Mutants of an antibody Fv against an anti-sigma factor antagonist

The target was the anti-sigma factor antagonist from Coriobacteriales (residues unprefixed): MDLSIKTTTDAGASTVTVTGEVDVSNANELREALDAVLGQTPAGISVDLAQVAYIDSTGIGVLVGAATRSADAGVTFAVTNPQPNVRRVLGLLGVEGQLNISD

The starting Fv (heavy chain H:, light chain L:, each numbered sequentially): VH: QVQLVQSGAEVKKPGASVKVSCKASGYISIVLDMHWVRQAPGQGLEWMGNIDPIFGKTKYAPRLQDRVTMTRDTSTSTVYMELSSLRSEDTAVYYCARDGDGFFSGLAYWGQGTTVTVSS VL: DVVMTQSPLSLPVTLGQPASISCKSSQSLSYEISPRLFNWFQQRPGQSPRRLIYETSKRASGVPDRFSGSGSGTDFTLKISRVEAEDVGVYYCMQGTSSPATFGQGTRLEIK

Here is the predicted structure of the unmutated complex.
Amino acid sequence: MDLSIKTTTDAGASTVTVTGEVDVSNANELREALDAVLGQTPAGISVDLAQVAYIDSTGIGVLVGAATRSADAGVTFAVTNPQPNVRRVLGLLGVEGQLNISD
Amino acid sequence: QVQLVQSGAEVKKPGASVKVSCKASGYISIVLDMHWVRQAPGQGLEWMGNIDPIFGKTKYAPRLQDRVTMTRDTSTSTVYMELSSLRSEDTAVYYCARDGDGFFSGLAYWGQGTTVTVSS
Amino acid sequence: DVVMTQSPLSLPVTLGQPASISCKSSQSLSYEISPRLFNWFQQRPGQSPRRLIYETSKRASGVPDRFSGSGSGTDFTLKISRVEAEDVGVYYCMQGTSSPATFGQGTRLEIK
């Protein structure tokens, strides 16, 4: 399944909606999108994973890196709507707090 | 900490199949990708493919994709590699290797290797 | 497939002297994530491979500080500042960015 990334901004809050599967072959597209949003200094970034059926450790590393850079810039960062297996992997890797997961 | 224990040596005839197991132990061992790498006698390392143990998603080297199947049993933290239509050139030591706990940390832990000999 | 070419293939070294191994990729590994998926492995005689360096320059746990890695683009280097007897073995580079993952052909380090 091809990766699709859509960014919308409303009232200074940016939502990055990700669709498909994230792996090493396309994780850089996600990183670039998140860096572009952060460079606009939004009030906050929300990464919506509702349509993400699979993410590997490279993709998770991209999310953690974006969360870290957002925190350094004073920008709130959250991951929303992870599917059950994605949520499980994030929990097993111990990154739920860093990613501020919400349902 | 992380240990990968593989099944024992196999002797096979051309045309047969072999299935090698790799059991992981230790904290977080069931989450990260397991890879299979083989080494023919006196030769270098060849990546065969990997499997994600949670999702079951596989990627195979194009050279082997018609003959290799990787599966997992999450209840026992075990992954399997099956190679079919064996040829003498498939004689090798087969290793499982797991990604490390870092997000960009590939092939951090290696099994002891399983010798597969294909001879008529 | 990305071809990883190591040189030299055979590296006799006097104990206590430095050693350097080169690995060149057939395609630039220039994406920001690509250097993070470059690794070096050591295989001692009769043993499984062991990871030495990951993310181009980070030492794996338990690897002595005499080992260092560097590089970018197409050119990567593993250095051993002072070779010890336990360093005998074959060294492999690996890229994991482009599927399939590929290894260099190996460099055999020996004490002369």

Every structure and outcome described here was predicted, and none rests on a binding measurement.

1. The first mutant combined I to L at position H:28 with F to G at position H:103. H:I28 had grazed L92 and L93, while H:F103 had lain against I60, G61, V64 and V95 and made a backbone hydrogen bond to S57. Computed binding fell sharply, and the starting design remained the current lead. No reliable complex emerged. Losing the ring probably emptied a hydrophobic patch, though the two mutations were not separated.

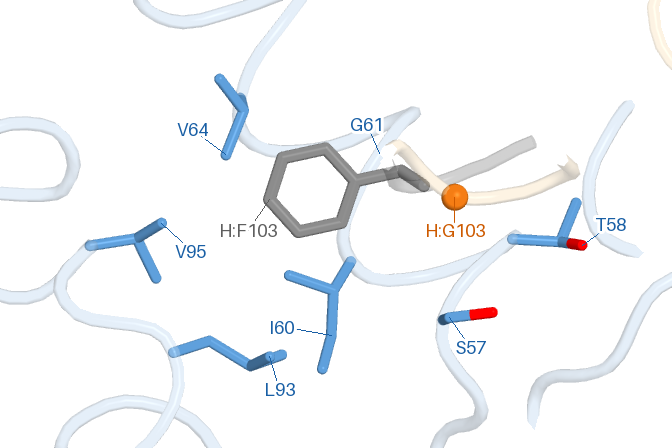
F to G at H:103, overlaid on the earlier pose near I60, G61 and V64, with the old side chain gray, the new residue orange and target residues blue. In every panel, a dashed line is a polar contact in that particular model; only those that persist from model to model count as bonds in the text.

2. D to R at position H:52 replaced an aspartate that rested against Y54. By the model, this mutant was far less likely to bind, and it was dropped. Its placement was uncertain; the long, charged arginine may have fitted poorly beside Y54.

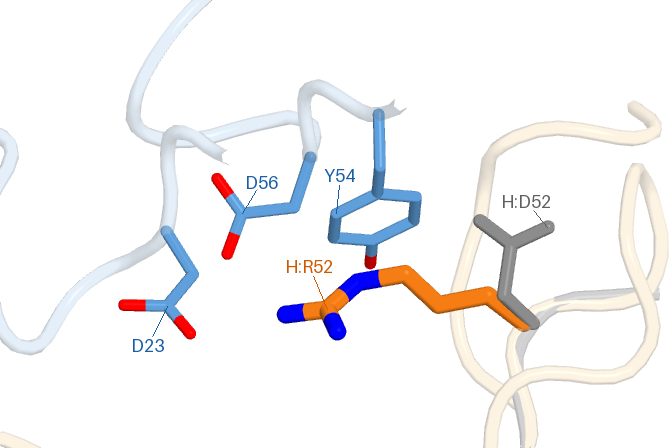
D to R at H:52, overlaid on the earlier pose near D23, Y54 and D56.

3. F to W at position H:55 came with F to M at position H:103. H:F55 had touched Y54, N85, V86 and V89, and H:F103 the patch around I60. Computed binding went down steeply, leaving the current lead in place. The new contacts could not be assigned. An oversized indole, a flexible chain in place of a flat ring, or both could have been responsible.

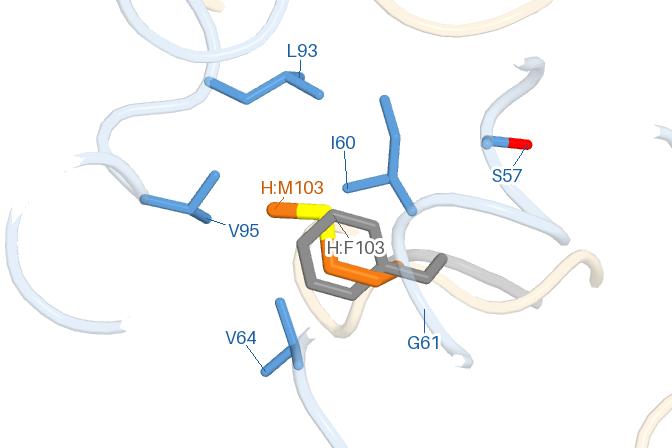
F to M at H:103, with I60, G61, V64 and V95.

4. V to L at position H:31 lengthened a side chain that met L92 and L93. The model made this mutant much less likely to bind, so valine stayed. No dependable arrangement was found. Since both residues are hydrophobic, the result suggested a tight limit on size or shape.

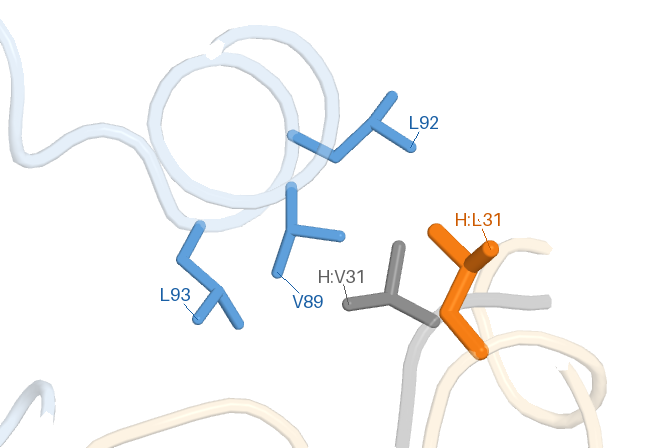
V to L at H:31, with V89, L92 and L93.

5. The next mutant paired D to S at position H:99 with F to Y at position H:103. H:D99 had only brushed S57, at the edge of the patch covered by H:F103. A large drop in computed binding followed, and neither mutation was kept. The complex was poorly defined. Burying a tyrosine hydroxyl among nonpolar groups may have been costly, but the serine could also have contributed.

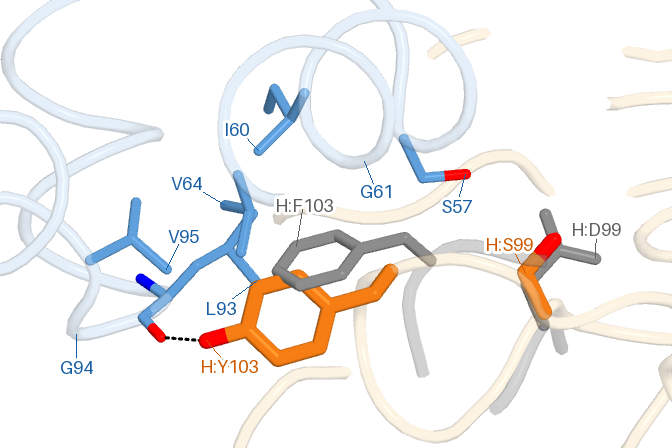
F to Y at H:103 and D to S at H:99, with S57, I60, V64 and V95.

6. I to R at position L:33 altered a residue lying against A27, N28 and T58. Binding became far less likely, by the model, and the starting design stood. The mutant could not be placed reliably. Arginine plausibly brought too much length and charge to a surface near the target's R31.

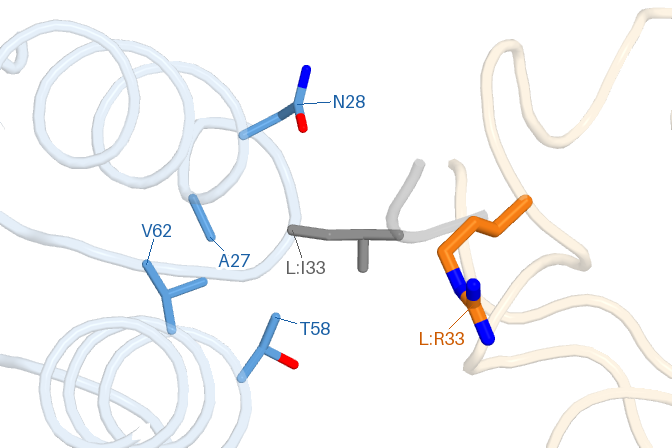
I to R at L:33, overlaid on the earlier pose near A27, N28 and T58.

7. I to F at position H:54 changed a residue whose only partner was V89. Computed binding went up, and this mutant became the current lead. H:F54 kept V89 and also reached N85 and R88. The broader ring apparently covered more of this helix, spanning neighbouring turns.

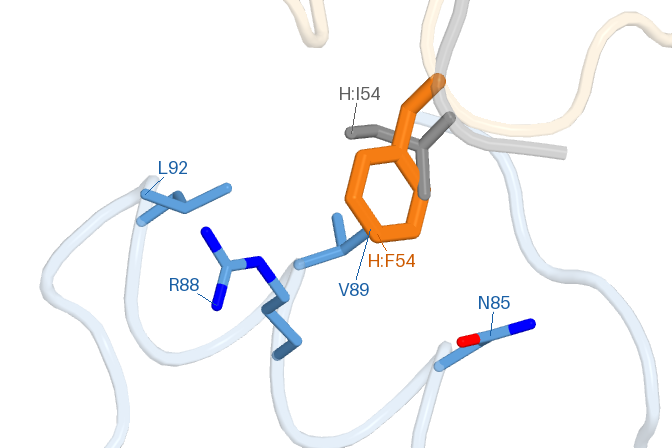
I to F at H:54, with N85, R88 and V89.

8. F to Y at position H:103 was joined by F to S at position H:104. The first ring had contacted S57, I60, G61, V64 and V95, the second T58 and G61. Against the current lead, computed binding dropped heavily, and both phenylalanines were retained. No trustworthy structure resulted. Glycine leaves room on a helix for flat rings to lie close, and more polar replacements probably suited that surface less well.

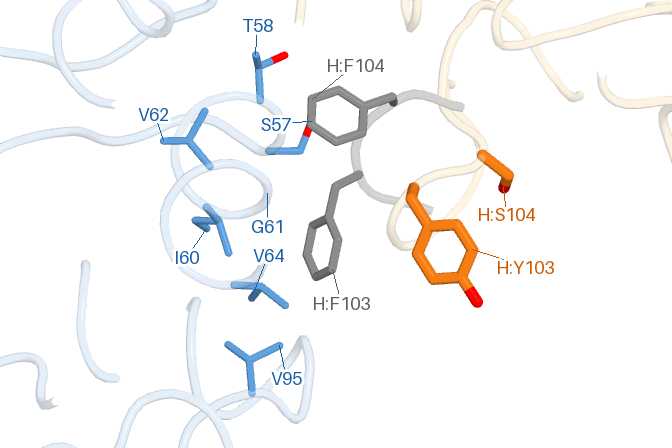
F to Y at H:103 and F to S at H:104, overlaid on the earlier pose near T58, I60, G61 and V64.

9. Y to Q at position L:31 accompanied T to A at position L:97. L:Y31 had leaned on N28, and L:T97 had made marginal contact with V24. The model rated the mutant more likely to bind, and both mutations were carried forward. The new residues kept the same partners, while L:E32 no longer sat close to D35. Reduced repulsion between those acids may have helped, but neither mutation could be credited alone.

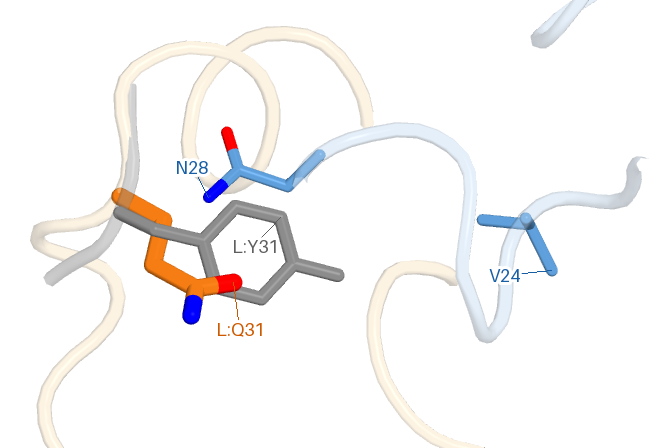
Y to Q at L:31, with V24 and N28.

10. K to T at position H:59 replaced a lysine that lay against D23 and formed a salt bridge with it. Computed binding went far down, so lysine was kept. Threonine made no lasting target contact. H:K57 gained a bridge to D23, H:F103 reached L93 and L:I33 reached V62, but these gains seemingly could not replace the original charge pair.

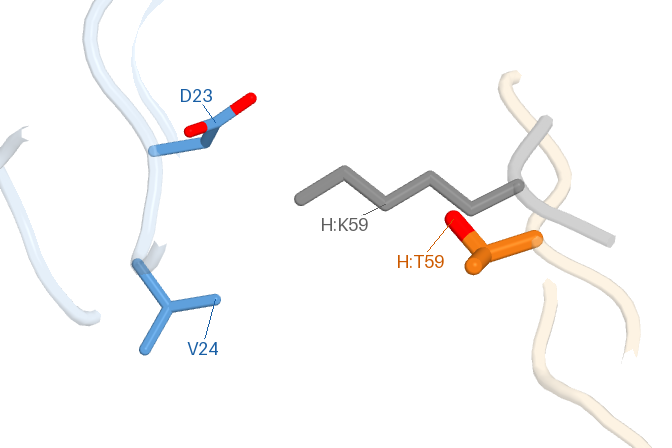
K to T at H:59, with D23 and V24.

11. F to L at position H:103 exchanged only the ring that touched S57, I60, G61, V64 and V95. The mutant was much less likely to bind, by the model, and was set aside. Leucine held most of those partners and made a backbone hydrogen bond to S57, but lost V95. Elsewhere, H:F55 lost V86, L:I33 gained V62 and L:E32 approached D35 again. The patch appeared to need phenylalanine's reach and shape as well as its hydrophobicity.

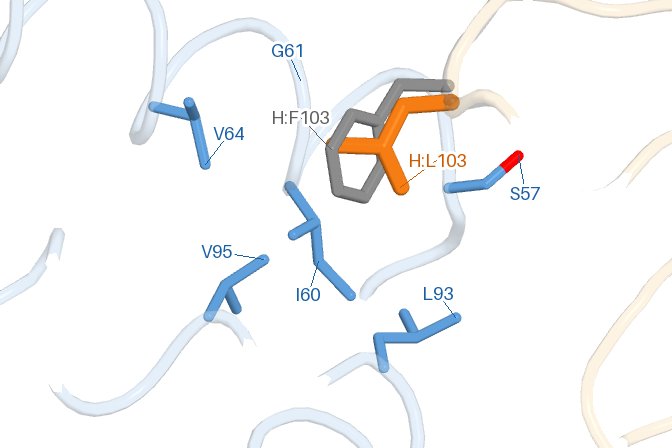
F to L at H:103, with S57, I60, V64 and V95.

12. Q to N at position L:31 shortened the amide side chain resting on N28. Computed binding rose, making this the current lead. L:N31 still met N28, and L:L37 gained contact with V24, while L:I33 left A27 and H:K59 lost its close packing with D23. The shorter residue may have let the loop settle better, although the contacts gave no clear explanation.

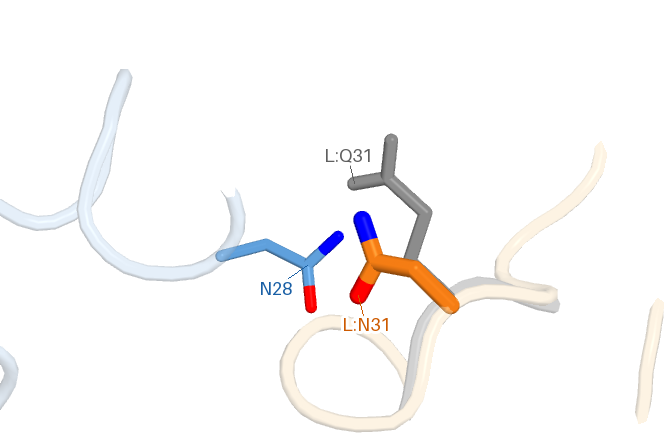
Q to N at L:31, with N28.

13. Y to L at position H:27 was combined with F to S at position H:104. H:Y27 had had no consistent partner, whereas H:F104 had covered T58 and G61. By the model, binding was far less likely, and the current lead was unchanged. H:L27 reached L92, but H:S104 made no stable contact. The missing ring was the likelier cause, though this mutation was never tested alone.

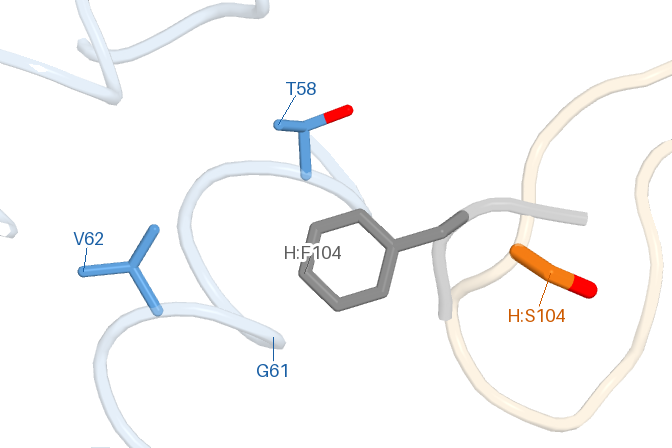
F to S at H:104, with T58, G61 and V62.

14. F to V at position H:103 put a short, branched residue where the ring had spanned S57, I60, G61, V64 and V95. Computed binding declined greatly, and the mutation was discarded. The model gave no dependable complex. Like leucine, valine was presumably unable to fill the site.

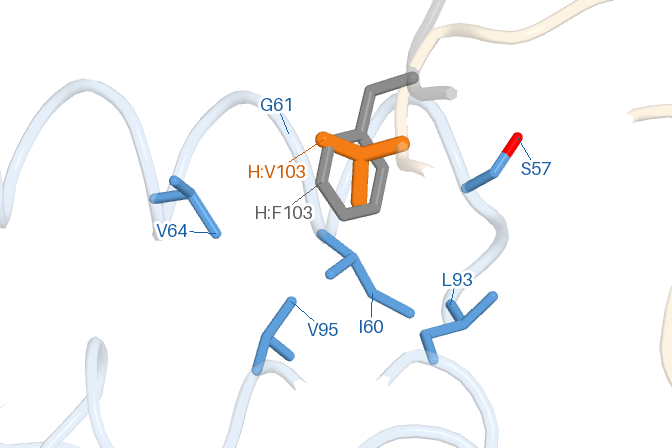
F to V at H:103, with I60, G61, V64 and V95.

15. K to E at position H:57 came with I to D at position L:33. H:K57 had formed a salt bridge with E21 and lain against Y54; L:I33 had touched N28, R31 and V62. The model judged this mutant far less likely to bind, and it was not retained. Its geometry remained uncertain. Repulsion from E21 and the loss of a nonpolar contact at L:33 were both plausible causes.

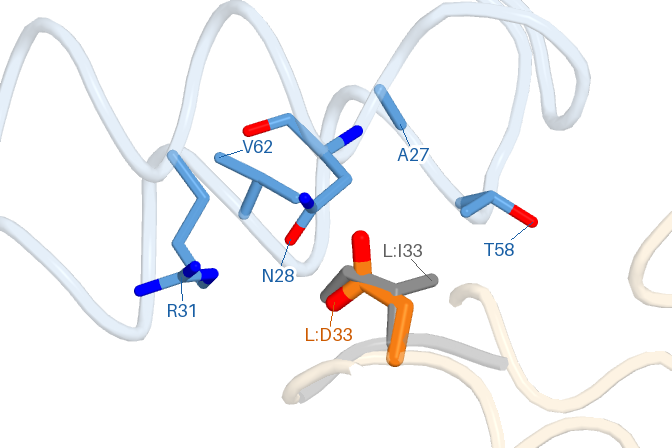
I to D at L:33, overlaid on the earlier pose near N28, R31 and V62.

16. D to F at position H:52 was paired with S to L at position L:99. H:D52 had touched Y54 and hydrogen-bonded to it, while L:S99 had lacked a regular partner. Computed binding went up, and both mutations were kept. H:F52 lay against Y54, D56 and V89, and L:L99 met V24. H:K59 regained its packing with D23, although H:D33 came near the like-charged D56. Added nonpolar contact, from either mutation or both, probably outweighed that repulsion and the lost hydrogen bond.

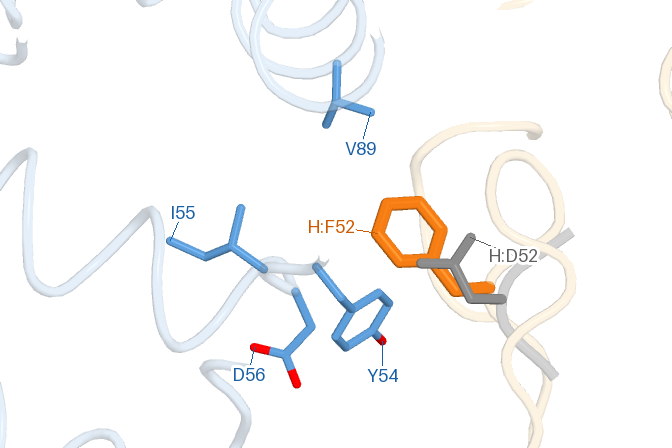
D to F at H:52, with Y54, D56 and V89.

Mutant 16 was the best design overall and, by the model, far more likely to bind than the start. It carried H:F52, H:F54, L:N31, L:A97 and L:L99, and its interface was predicted with confidence.

Its sequence: VH: QVQLVQSGAEVKKPGASVKVSCKASGYISIVLDMHWVRQAPGQGLEWMGNIFPFFGKTKYAPRLQDRVTMTRDTSTSTVYMELSSLRSEDTAVYYCARDGDGFFSGLAYWGQGTTVTVSS VL: DVVMTQSPLSLPVTLGQPASISCKSSQSLSNEISPRLFNWFQQRPGQSPRRLIYETSKRASGVPDRFSGSGSGTDFTLKISRVEAEDVGVYYCMQGASLPATFGQGTRLEIK

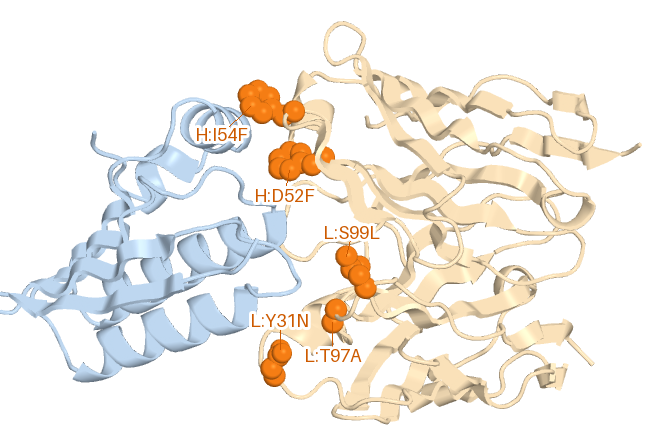
The final complex, with the target pale blue, the binder pale orange and side chains that differ from the start as orange spheres.

The predictions favored a binder that covered this target's nonpolar surfaces with two groups of phenylalanines. H:F103 and H:F104 lay over the helix around G61, while H:F52, H:F54 and H:F55 together covered Y54 and the helix from N85 to V89. Beside them, the model preferred a compact valine at H:31 against L92 and L93, and lysines at H:57 and H:59 opposite E21 and D23, with the clearer evidence for H:59. On the light chain, the favored design placed a small amide at L:31 against N28, glutamate at L:32 against R31, isoleucine at L:33 against both, and leucine at L:99 against V24.

The predictions argued against replacing H:F103, even with another hydrophobic residue, and against leucine at H:31, threonine at H:59 and arginine at H:52 or L:33. Serine at H:104, tryptophan at H:55 and acids at H:57 or L:33 also appeared in disfavored mutants, but only alongside other mutations, so their individual costs remained uncertain.